# Designing a minibinder for the TnsD C-terminal domain

The target comes from a Photobacterium protein containing the C-terminal domain of the Tn7 transposition protein TnsD.

Target sequence: MDYYAGIELQHIYLEVYAERYHSLRQYFEAYYCYRHGLVTRQNKPDWAQILPHAMPSKAARATGYLKLCVSELKLPLEVMVGKLKTLVRDDELSVAAIQHLLEQELAYVRITREEWKRLKDKGLLTAMPADYYRPDAQCYQDADSRFQRAAISFS

Starting minibinder: MSDIEIKPIKPRSKRRPPPGSFMYLLVSKEGPLHILVAVKRRTRSGKVNVKIIAFNPENPGEEVPEEELEELLKHPKVKRVVEEATRKLLKRR

A model of the two together, with the target as the first chain:
């Protein structure tokens, strides 16, 4: 593991251990930046590199203009926080558990501003579809489900 | 254990309230040794305690075993830093 990504992971652990969730977006971004080499010459996280680095939707690839696009967490921040809260409630919080969650679920996509508006209009900007949480649903725990519900394609 | 330097690691967030933890990098002439953490926790009964944890910089996702932490805390500089951090964390309201 990159040394600086490890420091960010420790900060996330400390915030969650104290049941503080306000600053996690910043730590997620820094962790992601270090994990993917998205850093300045001074080895500081470079947030601007997330947008061009992120996996583009089909529409985002077609536009060719980054200013018409936004970066979006693959899994909404509020859902990521919910998973961390579950670790605390179930007495399963550890640095290793957080690391596993981040490595499995922390990613960014690049979508168009129009696609972002579709997520917002469908209430999917901060939440997953209900079937994401249903064990008997086909899209159970499928992070792509909210994009599919908003007709956002990545292939 | 020879001469070591203890450097505080500053958080990125400047949000209030005051921090409930302190983090330190322990460094020797050969390089980083450990990441040391002191963190305050309030139990359901309202009792406050401070937990001390250490991590290996080369595998910071894993806590060092209790035996290794106990050995680390025998170093006078480390013990002093931990005692000061604990005092600061318990002093706050």
């Amino acid at each position: 593991m990159d040394y600086y990504a490890g420091i960010e992971l420790q900060h996330i652990y400390l915030e969650v251990y104290a049941e503080r969730y306000h600053s996690l977006r910043q730590y997620f971004e820094a962790y992601y930046c270090y994990r993917h080499g998205l850093v300045t010459r001074q080895n500081k996280p470079d947030w601007a590199q997330i947008l061009p680095h992120a996996m583009p939707s089909k529409a985002a690839r077609a536009t060719g203009y980054l200013k018409l696009c936004v970066s979006e967490l693959k899994l909404p921040l509020e859902v990521m926080v919910g998973k961390l809260k579950t670790l605390v409630r179930d007495d399963e919080l550890s640095v290793a558990a957080i690391q596993h969650l981040l490595e499995q679920e922390l990613a960014y996509v690049r979508i168009t501003r129009e696609e972002w508006k579709r997520l917002k209009d469908k209430g999917l900007l901060t939440a997953m579809p209900a079937d994401y949480y249903r064990p008997d649903a086909q899209c159970y725990q499928d992070a792509d489900s909210r994009f599919q519900r908003a007709a956002i394609s990545f292939s | 254990m020879s001469d070591i330097e203890i450097k505080p690691i500053k958080p990125r967030s400047k949000r209030r309230p005051p921090p409930g933890s302190f983090m330190y990098l322990l460094v020797s002439k050969e390089g980083p040794l450990h990441i040391l953490v002191a963190v305050k926790r309030r139990t359901r009964s309202g009792k406050v305690n401070v937990k001390i944890i250490a991590f290996n910089p080369e595998n910071p996702g894993e806590e060092v075993p209790e035996e290794e932490l106990e050995e680390l805390l025998k170093h006078p500089k480390v013990k002093r830093v931990v005692e000061e951090a604990t005092r600061k964390l318990l002093k706050r309201r």

Every structure and binding outcome here is a computed prediction, and nothing has been measured.

## The binder's strands and the loop near target Val95

Round 1 pairs L25I with R41F, which likely makes the binder looser than the starting design, our baseline. In that design, binder Leu25 rests against target Tyr3, and binder Arg41 against target Tyr17. The variant has no reliable docked structure, so the contacts can't show which edit is responsible. Both are dropped.

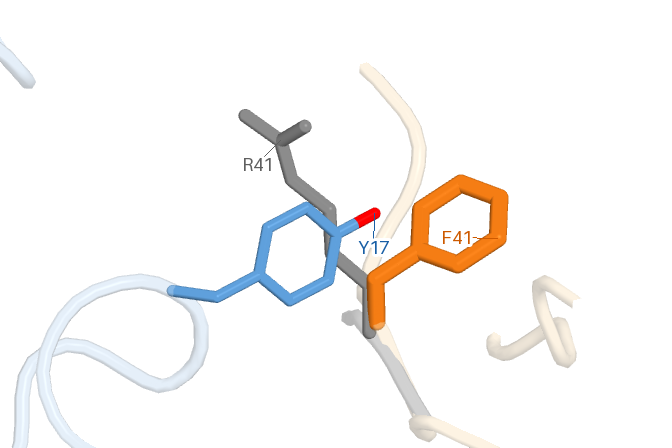
R41F overlaid on the earlier pose near target Tyr17, with the old side chain in gray, the new one in orange and target residues in blue. The close-ups each come from a single predicted structure, whose polar contacts are dashed; some don't hold up in repeat predictions, and the text doesn't count them.

In round 2, V50A with G61V strengthens predicted binding. Binder position 50 makes no lasting target contact with either side chain. Binder Gly61 has a backbone hydrogen bond to target Ala96, whereas Val61 lies against target Val95, Ala96 and Gln99. Covering this mostly nonpolar patch plausibly helps, though the edits aren't tested separately. Elsewhere, binder Pro11 meets target His11, and binder Arg12 loses its salt bridge to target Glu8 while gaining a hydrogen bond to the Asn43 backbone. Both edits join the baseline.

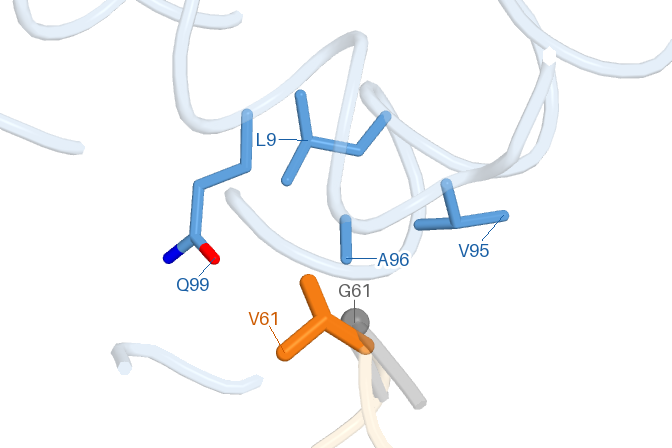
G61V with target Leu9, Val95, Ala96 and Gln99.

When you put L25F and F55D into the binder in round 3, predicted affinity falls sharply. Binder Leu25 now only grazes target Tyr3, while Phe55, on the binder's fourth strand, sits against target Gln10 and Val95. No credible pose emerges. Trading an aromatic ring for a small, charged side chain beside a valine could be costly, as could crowding position 25. The baseline stays.

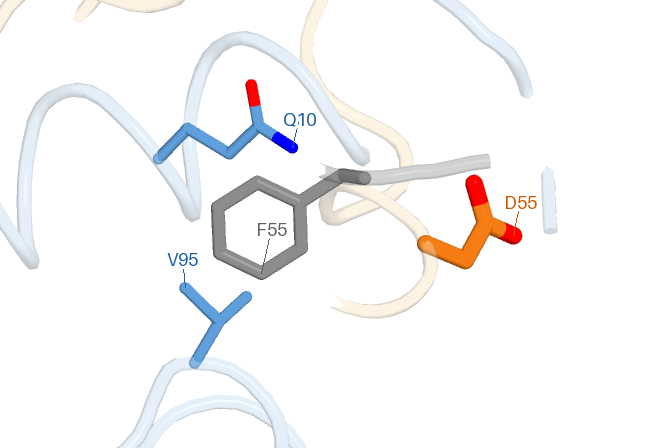
F55D overlaid on the earlier pose, with target Gln10 and Val95.

Round 4 brings P19V and V61T, and the prediction in two words is much worse. Binder Pro19 only brushes target Arg20, while Val19 makes backbone hydrogen bonds to target Glu15 and Arg20. Binder Thr61 keeps target Val95 but exchanges Ala96 and Gln99 for Gly6 and Leu9. Threonine has valine's shape with a hydroxyl replacing one methyl, which may suit this nonpolar spot poorly. Binder Arg12 also loses its hydrogen bond to target Tyr34. Neither edit is kept.

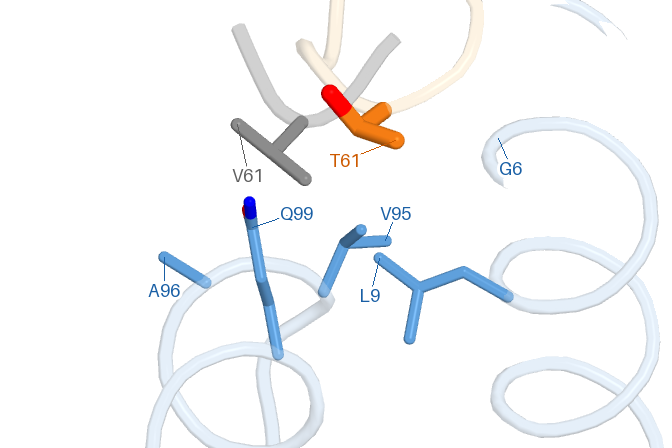
V61T with target Gly6, Leu9, Val95, Ala96 and Gln99.

## Around target Ile7 and Tyr17

The round 5 variant, I9D with K51M, is predicted to be a far weaker binder than the baseline. Ile9, in the binder's long N-terminal loop, makes a hydrophobic contact with target Ile7, and binder Lys51 lies along target Tyr17. The variant can't be placed with confidence. Aspartate is a poor partner for isoleucine, and methionine lacks the positive charge that can favor an aromatic ring, so either could hurt. Both are discarded.

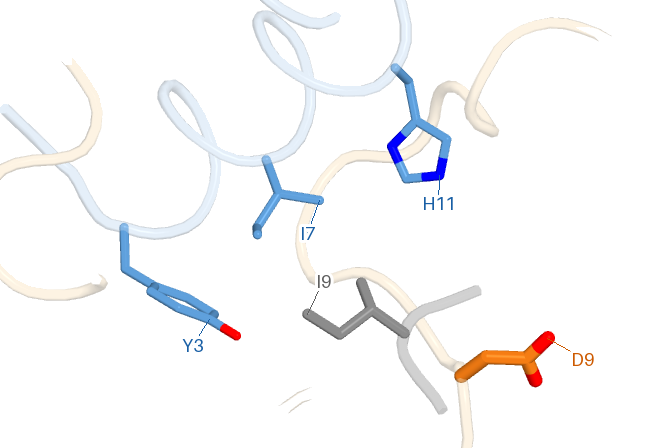
I9D overlaid on the earlier pose, with target Tyr3, Ile7 and His11.

Round 6's variant, K10R with V39G, shows greatly reduced binding in the model. Binder Lys10 hardly reaches target His11, and arginine preserves its charge. Val39, on the binder's third strand, nestles among target Tyr13, Leu14 and Tyr17. Glycine removes that side chain and tends to destabilize strands, making it the likelier culprit, though there is no trustworthy pose to check. The baseline is unchanged.

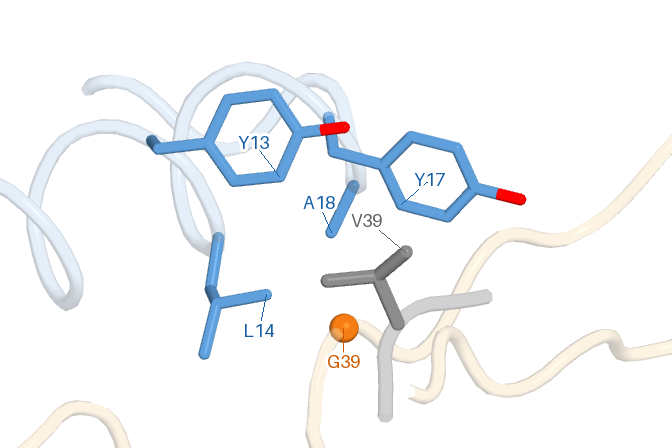
V39G with target Tyr13, Leu14, Tyr17 and Ala18.

In round 7, R41L with P57Q likely makes the binder much looser. In this baseline, binder Arg41 leans on target Tyr17 and hydrogen bonds to its backbone, a bond leucine's side chain can't make. Binder Pro57 only skims target Tyr3, but its rigid ring may help shape its loop. With no dependable pose, both explanations remain guesses, and both edits are left behind.

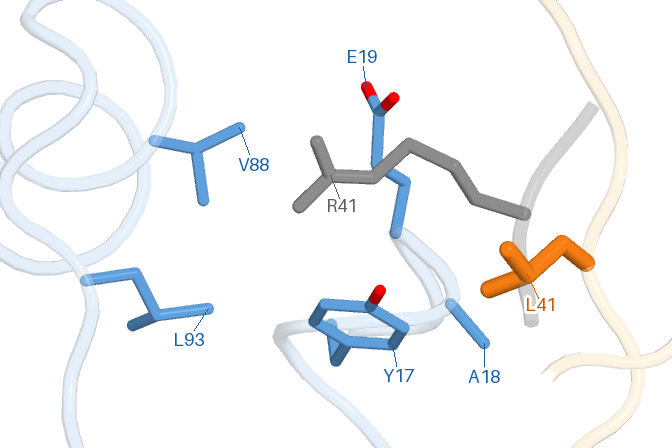
R41L with target Tyr17, Ala18, Glu19, Val88 and Leu93.

Round 8 combines F55T and P57V, which greatly weakens predicted binding. The model finds no convincing way to dock the variant. Threonine suits a strand, but it offers much less surface to target Gln10 and Val95 than binder Phe55 does. Valine keeps binder position 57 nonpolar near target Tyr3 while giving up proline's backbone constraint. Neither edit carries forward.

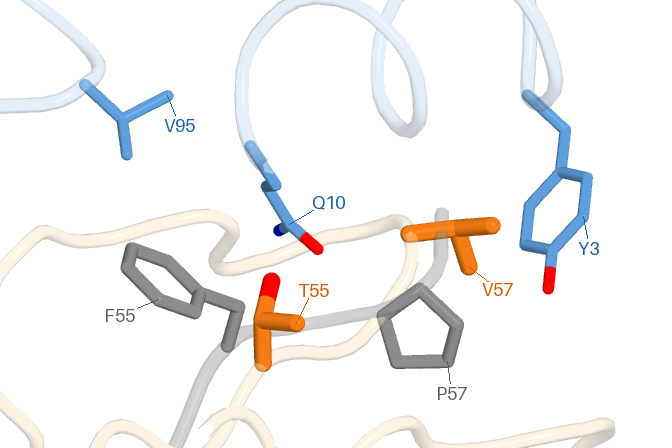
F55T and P57V overlaid on the earlier pose, with target Tyr3, Gln10 and Val95.

## The binder's loops along the target's first helix

When you put I9T and N59L into the binder in round 9, computed affinity drops steeply. Binder Asn59 has only a glancing contact with target Met1. Threonine keeps the branching of binder Ile9 but presents a smaller, more polar surface to target Ile7. The docking is too uncertain to show new contacts, though a poorer hydrophobic match would fit round 5 too. The baseline holds.

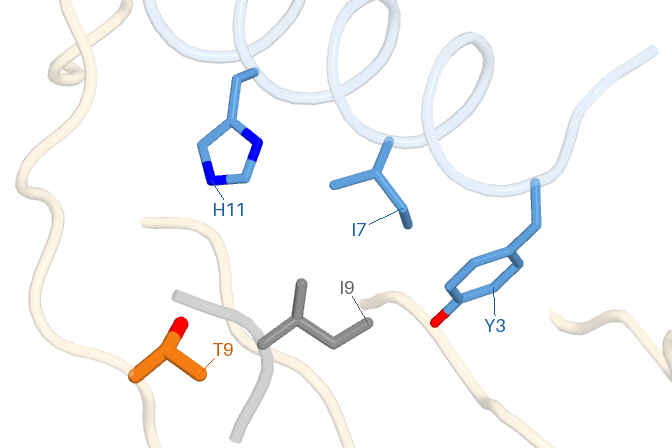
I9T overlaid on the earlier pose, with target Tyr3, Ile7 and His11.

If I had to sum up round 10's I9S and P18A, the prediction would be far worse. Binder Pro18 fits against target Leu14, Glu15, Ala18 and Arg20, and alanine is both smaller and more flexible. Serine removes most of the bulk that binder Ile9 offers target Ile7. No reliable pose results, and the edits are dropped. Each polar replacement for Ile9 so far has fared badly, though always with a second edit.

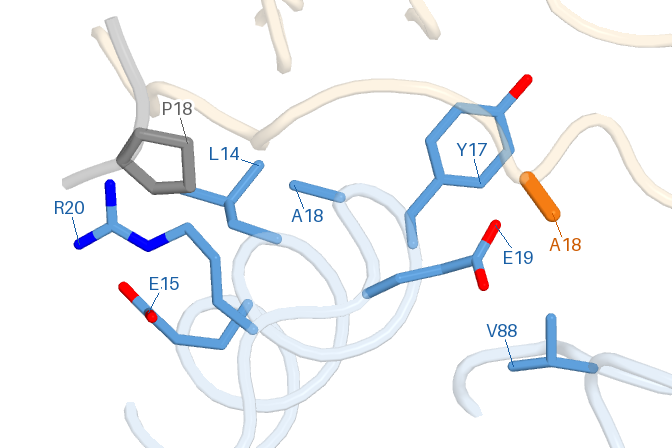
P18A overlaid on the earlier pose, with target Leu14, Glu15, Ala18, Arg20 and their neighbors.

The round 11 variant, K10S with T43R, is predicted to be a far stronger binder than the baseline. The edited residues' own contacts don't explain why. Binder Ser10 only grazes target Ile7 and His11, and position 43 has no persistent contact before or after.

The differences lie elsewhere. Binder His34 now lies against target Tyr3 and hydrogen bonds to it, and the backbone of binder Gly20 bonds to target Arg20. Meanwhile, binder Pro18 leaves target Leu14 and binder Ile35 leaves target Gln10. The edits may act indirectly, by changing how the binder settles. Both enter the baseline.

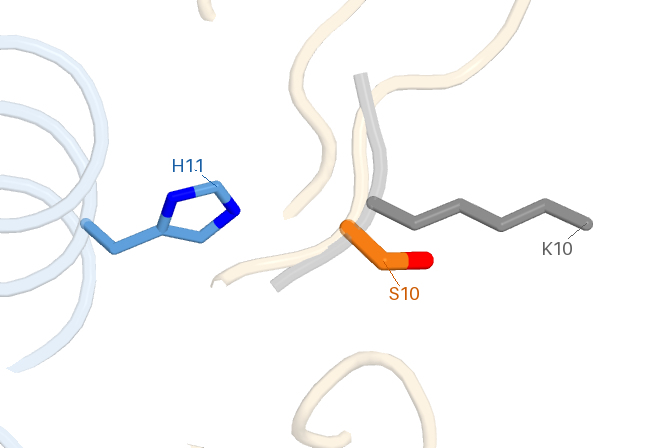
K10S beside target His11.

Round 12's variant, R41F with P60L, shows improved binding in the model. By now binder position 41 has no stable target contact, as either arginine or phenylalanine. Binder Pro60 touches target Met1 and Gly6, whereas Leu60 spreads across Tyr3, Gly6, Ile7 and Gln10 and keeps the backbone hydrogen bond to Gln10.

Leucine's longer nonpolar side chain plausibly fills the space over the small glycine, outweighing the contacts lost between binder Ser21 and target Leu14 and between binder Pro57 and target Tyr3. Both edits are kept. R41F also appeared in round 1, but with a different partner and an arginine that still touched the target.

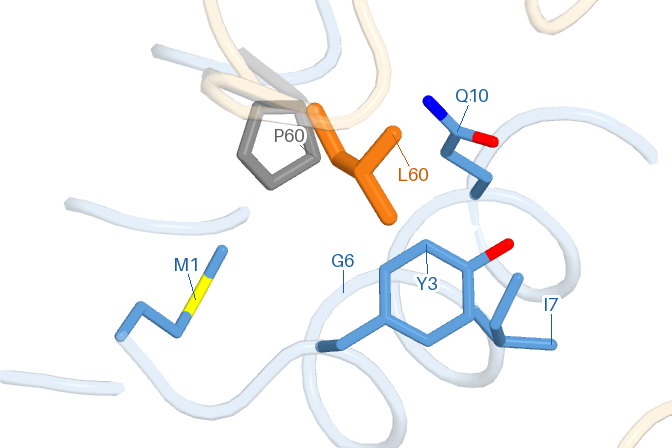
P60L with target Met1, Tyr3, Gly6, Ile7 and Gln10.

## The binder's sheet around target Gln10

In round 13, A38G with F55T likely makes the binder much looser. Binder Ala38 sits against target Tyr17, while Gly38 scarcely reaches target Leu14. Binder Thr55 gains a hydrogen bond to target Gln10 but loses the phenylalanine's packing against Gln10 and Val95. The whole binder shifts, with its Lys14 and Arg15 backbone bonding to target Tyr4 and Tyr3, and its Ile9 and Pro11 losing their contacts. The new hydrogen bonds apparently can't repay the lost packing, and the baseline stays.

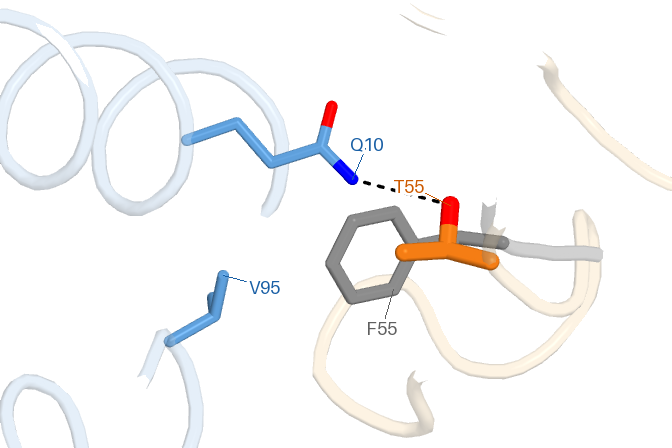
F55T with target Gln10 and Val95.

Round 14's K14D and M23I together sharply weaken predicted binding. Binder Lys14 hydrogen bonds to target Gln26, and aspartate is shorter and oppositely charged. Met23, on the binder's second strand, stretches across target Ile7, Gln10, His11 and Leu14. Isoleucine is also hydrophobic, but its stiffer, branched shape may not follow that surface. The variant has no well-defined pose to tell these effects apart, and it is set aside.

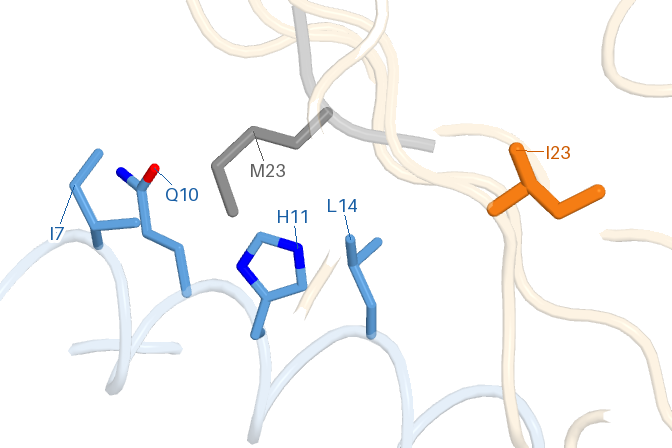
M23I overlaid on the earlier pose, with target Ile7, Gln10, His11 and Leu14.

When you put P19S and H34W into the binder in round 15, expected affinity falls a long way. Binder His34 hydrogen bonds to target Tyr3 and Gln10 and rests on Tyr3 and Ile7. Trp34 holds no consistent contact, and binder Ser19 loses the proline's faint touch on target Arg20. The binder moves, pulling its Ile9 and Pro11 off their partners. Tryptophan may be too bulky for the site, and it can't reproduce histidine's two ring nitrogens. Neither edit is retained.

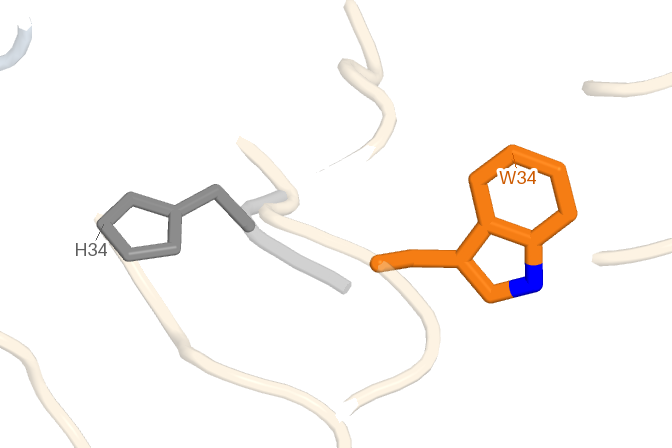
H34W with the old binder overlaid on the new pose, and no target residue near enough to draw.

## The binder's prolines and the fourth strand

Round 16 introduces P11R and I53L, and the predicted verdict is much worse. Binder Pro11 tucks against the rings of target His11 and Tyr27, while binder Ile53 contacts target Tyr13. The variant's placement is unreliable. Arginine would swap a compact, rigid ring for a long, charged chain, and leucine favors strands less than isoleucine does, so either could contribute. The baseline is unchanged.

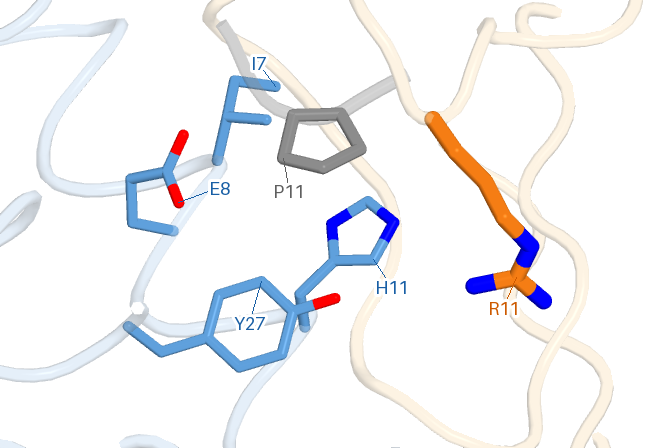
P11R overlaid on the earlier pose, with target Ile7, Glu8, His11 and Tyr27.

The round 17 variant, P19S with F55T, is computed to be a far weaker binder than the baseline, and it has no convincing pose. Binder Pro19 contributes little direct contact with target Arg20, so losing binder Phe55's packing on target Gln10 and Val95 looks the more probable cause. F55T has fared badly with every partner, but so has P19S, and loosening that loop could matter too. Both are dropped.

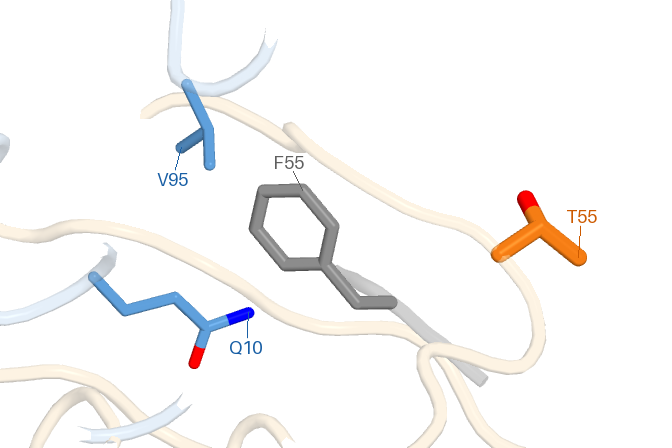
F55T overlaid on the earlier pose, with target Gln10 and Val95.

Round 18's variant, P57S with E63D, shows greatly reduced predicted binding. Binder Pro57 and Glu63 only brush target Tyr3 and Ser94, respectively, and the variant can't be docked reliably. Such slight contacts don't account for the result. As with the glutamine and valine tried at position 57, removing proline may disturb the loop that carries binder residues 60 and 61. The edits aren't kept.

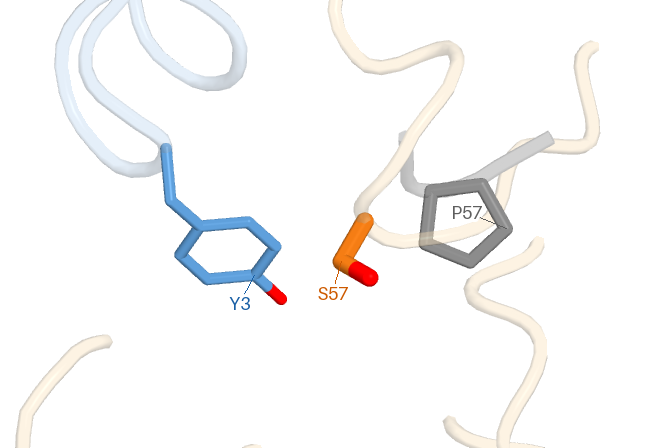
P57S near target Tyr3.

## What this target wants from a binder

The best design is the round 12 baseline, carrying K10S, R41F, T43R, V50A, P60L and G61V. It is predicted to bind far better than the starting design, with a confidently modelled interface.

Final sequence: MSDIEIKPISPRSKRRPPPGSFMYLLVSKEGPLHILVAVKFRRRSGKVNAKIIAFNPENLVEEVPEEELEELLKHPKVKRVVEEATRKLLKRR

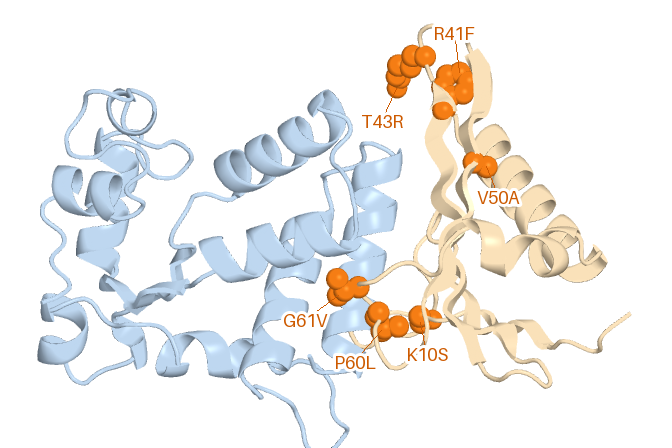
The final complex, with the target in pale blue, the binder in pale orange and side chains that differ from the start as orange spheres.

The predictions favor broad, mostly nonpolar coverage of the target's first helix and the Val95 patch. Because all edits came in pairs, each position's preference is an inference. At the center, the models favor flexible binder Met23 across target Ile7, Gln10, His11 and Leu14, with binder Leu36 on Gln10 and Leu14. Compact, polar binder His34 supplies hydrogen bonds to target Tyr3 and Gln10.

Nearby, they favor an aromatic ring at binder position 55 against target Gln10 and Val95, leucine at 60 over target Gly6, and valine at 61 against target Val95 and Ala96. Binder Ala38, Lys40 and Lys51 cover target Tyr17, and binder Ile53 covers Tyr13. In the binder's long loop, hydrophobic Ile9 meets target Ile7, rigid Pro11 meets His11 and Tyr27, and Arg12 and Lys14 add hydrogen bonds.

The predictions disfavor small polar or charged residues at binder positions 9 and 55, threonine at 61, tryptophan at 34 and glycine in the third strand. They also argue for leaving binder prolines 11, 18, 19 and 57 in place, even those that hardly touch the target.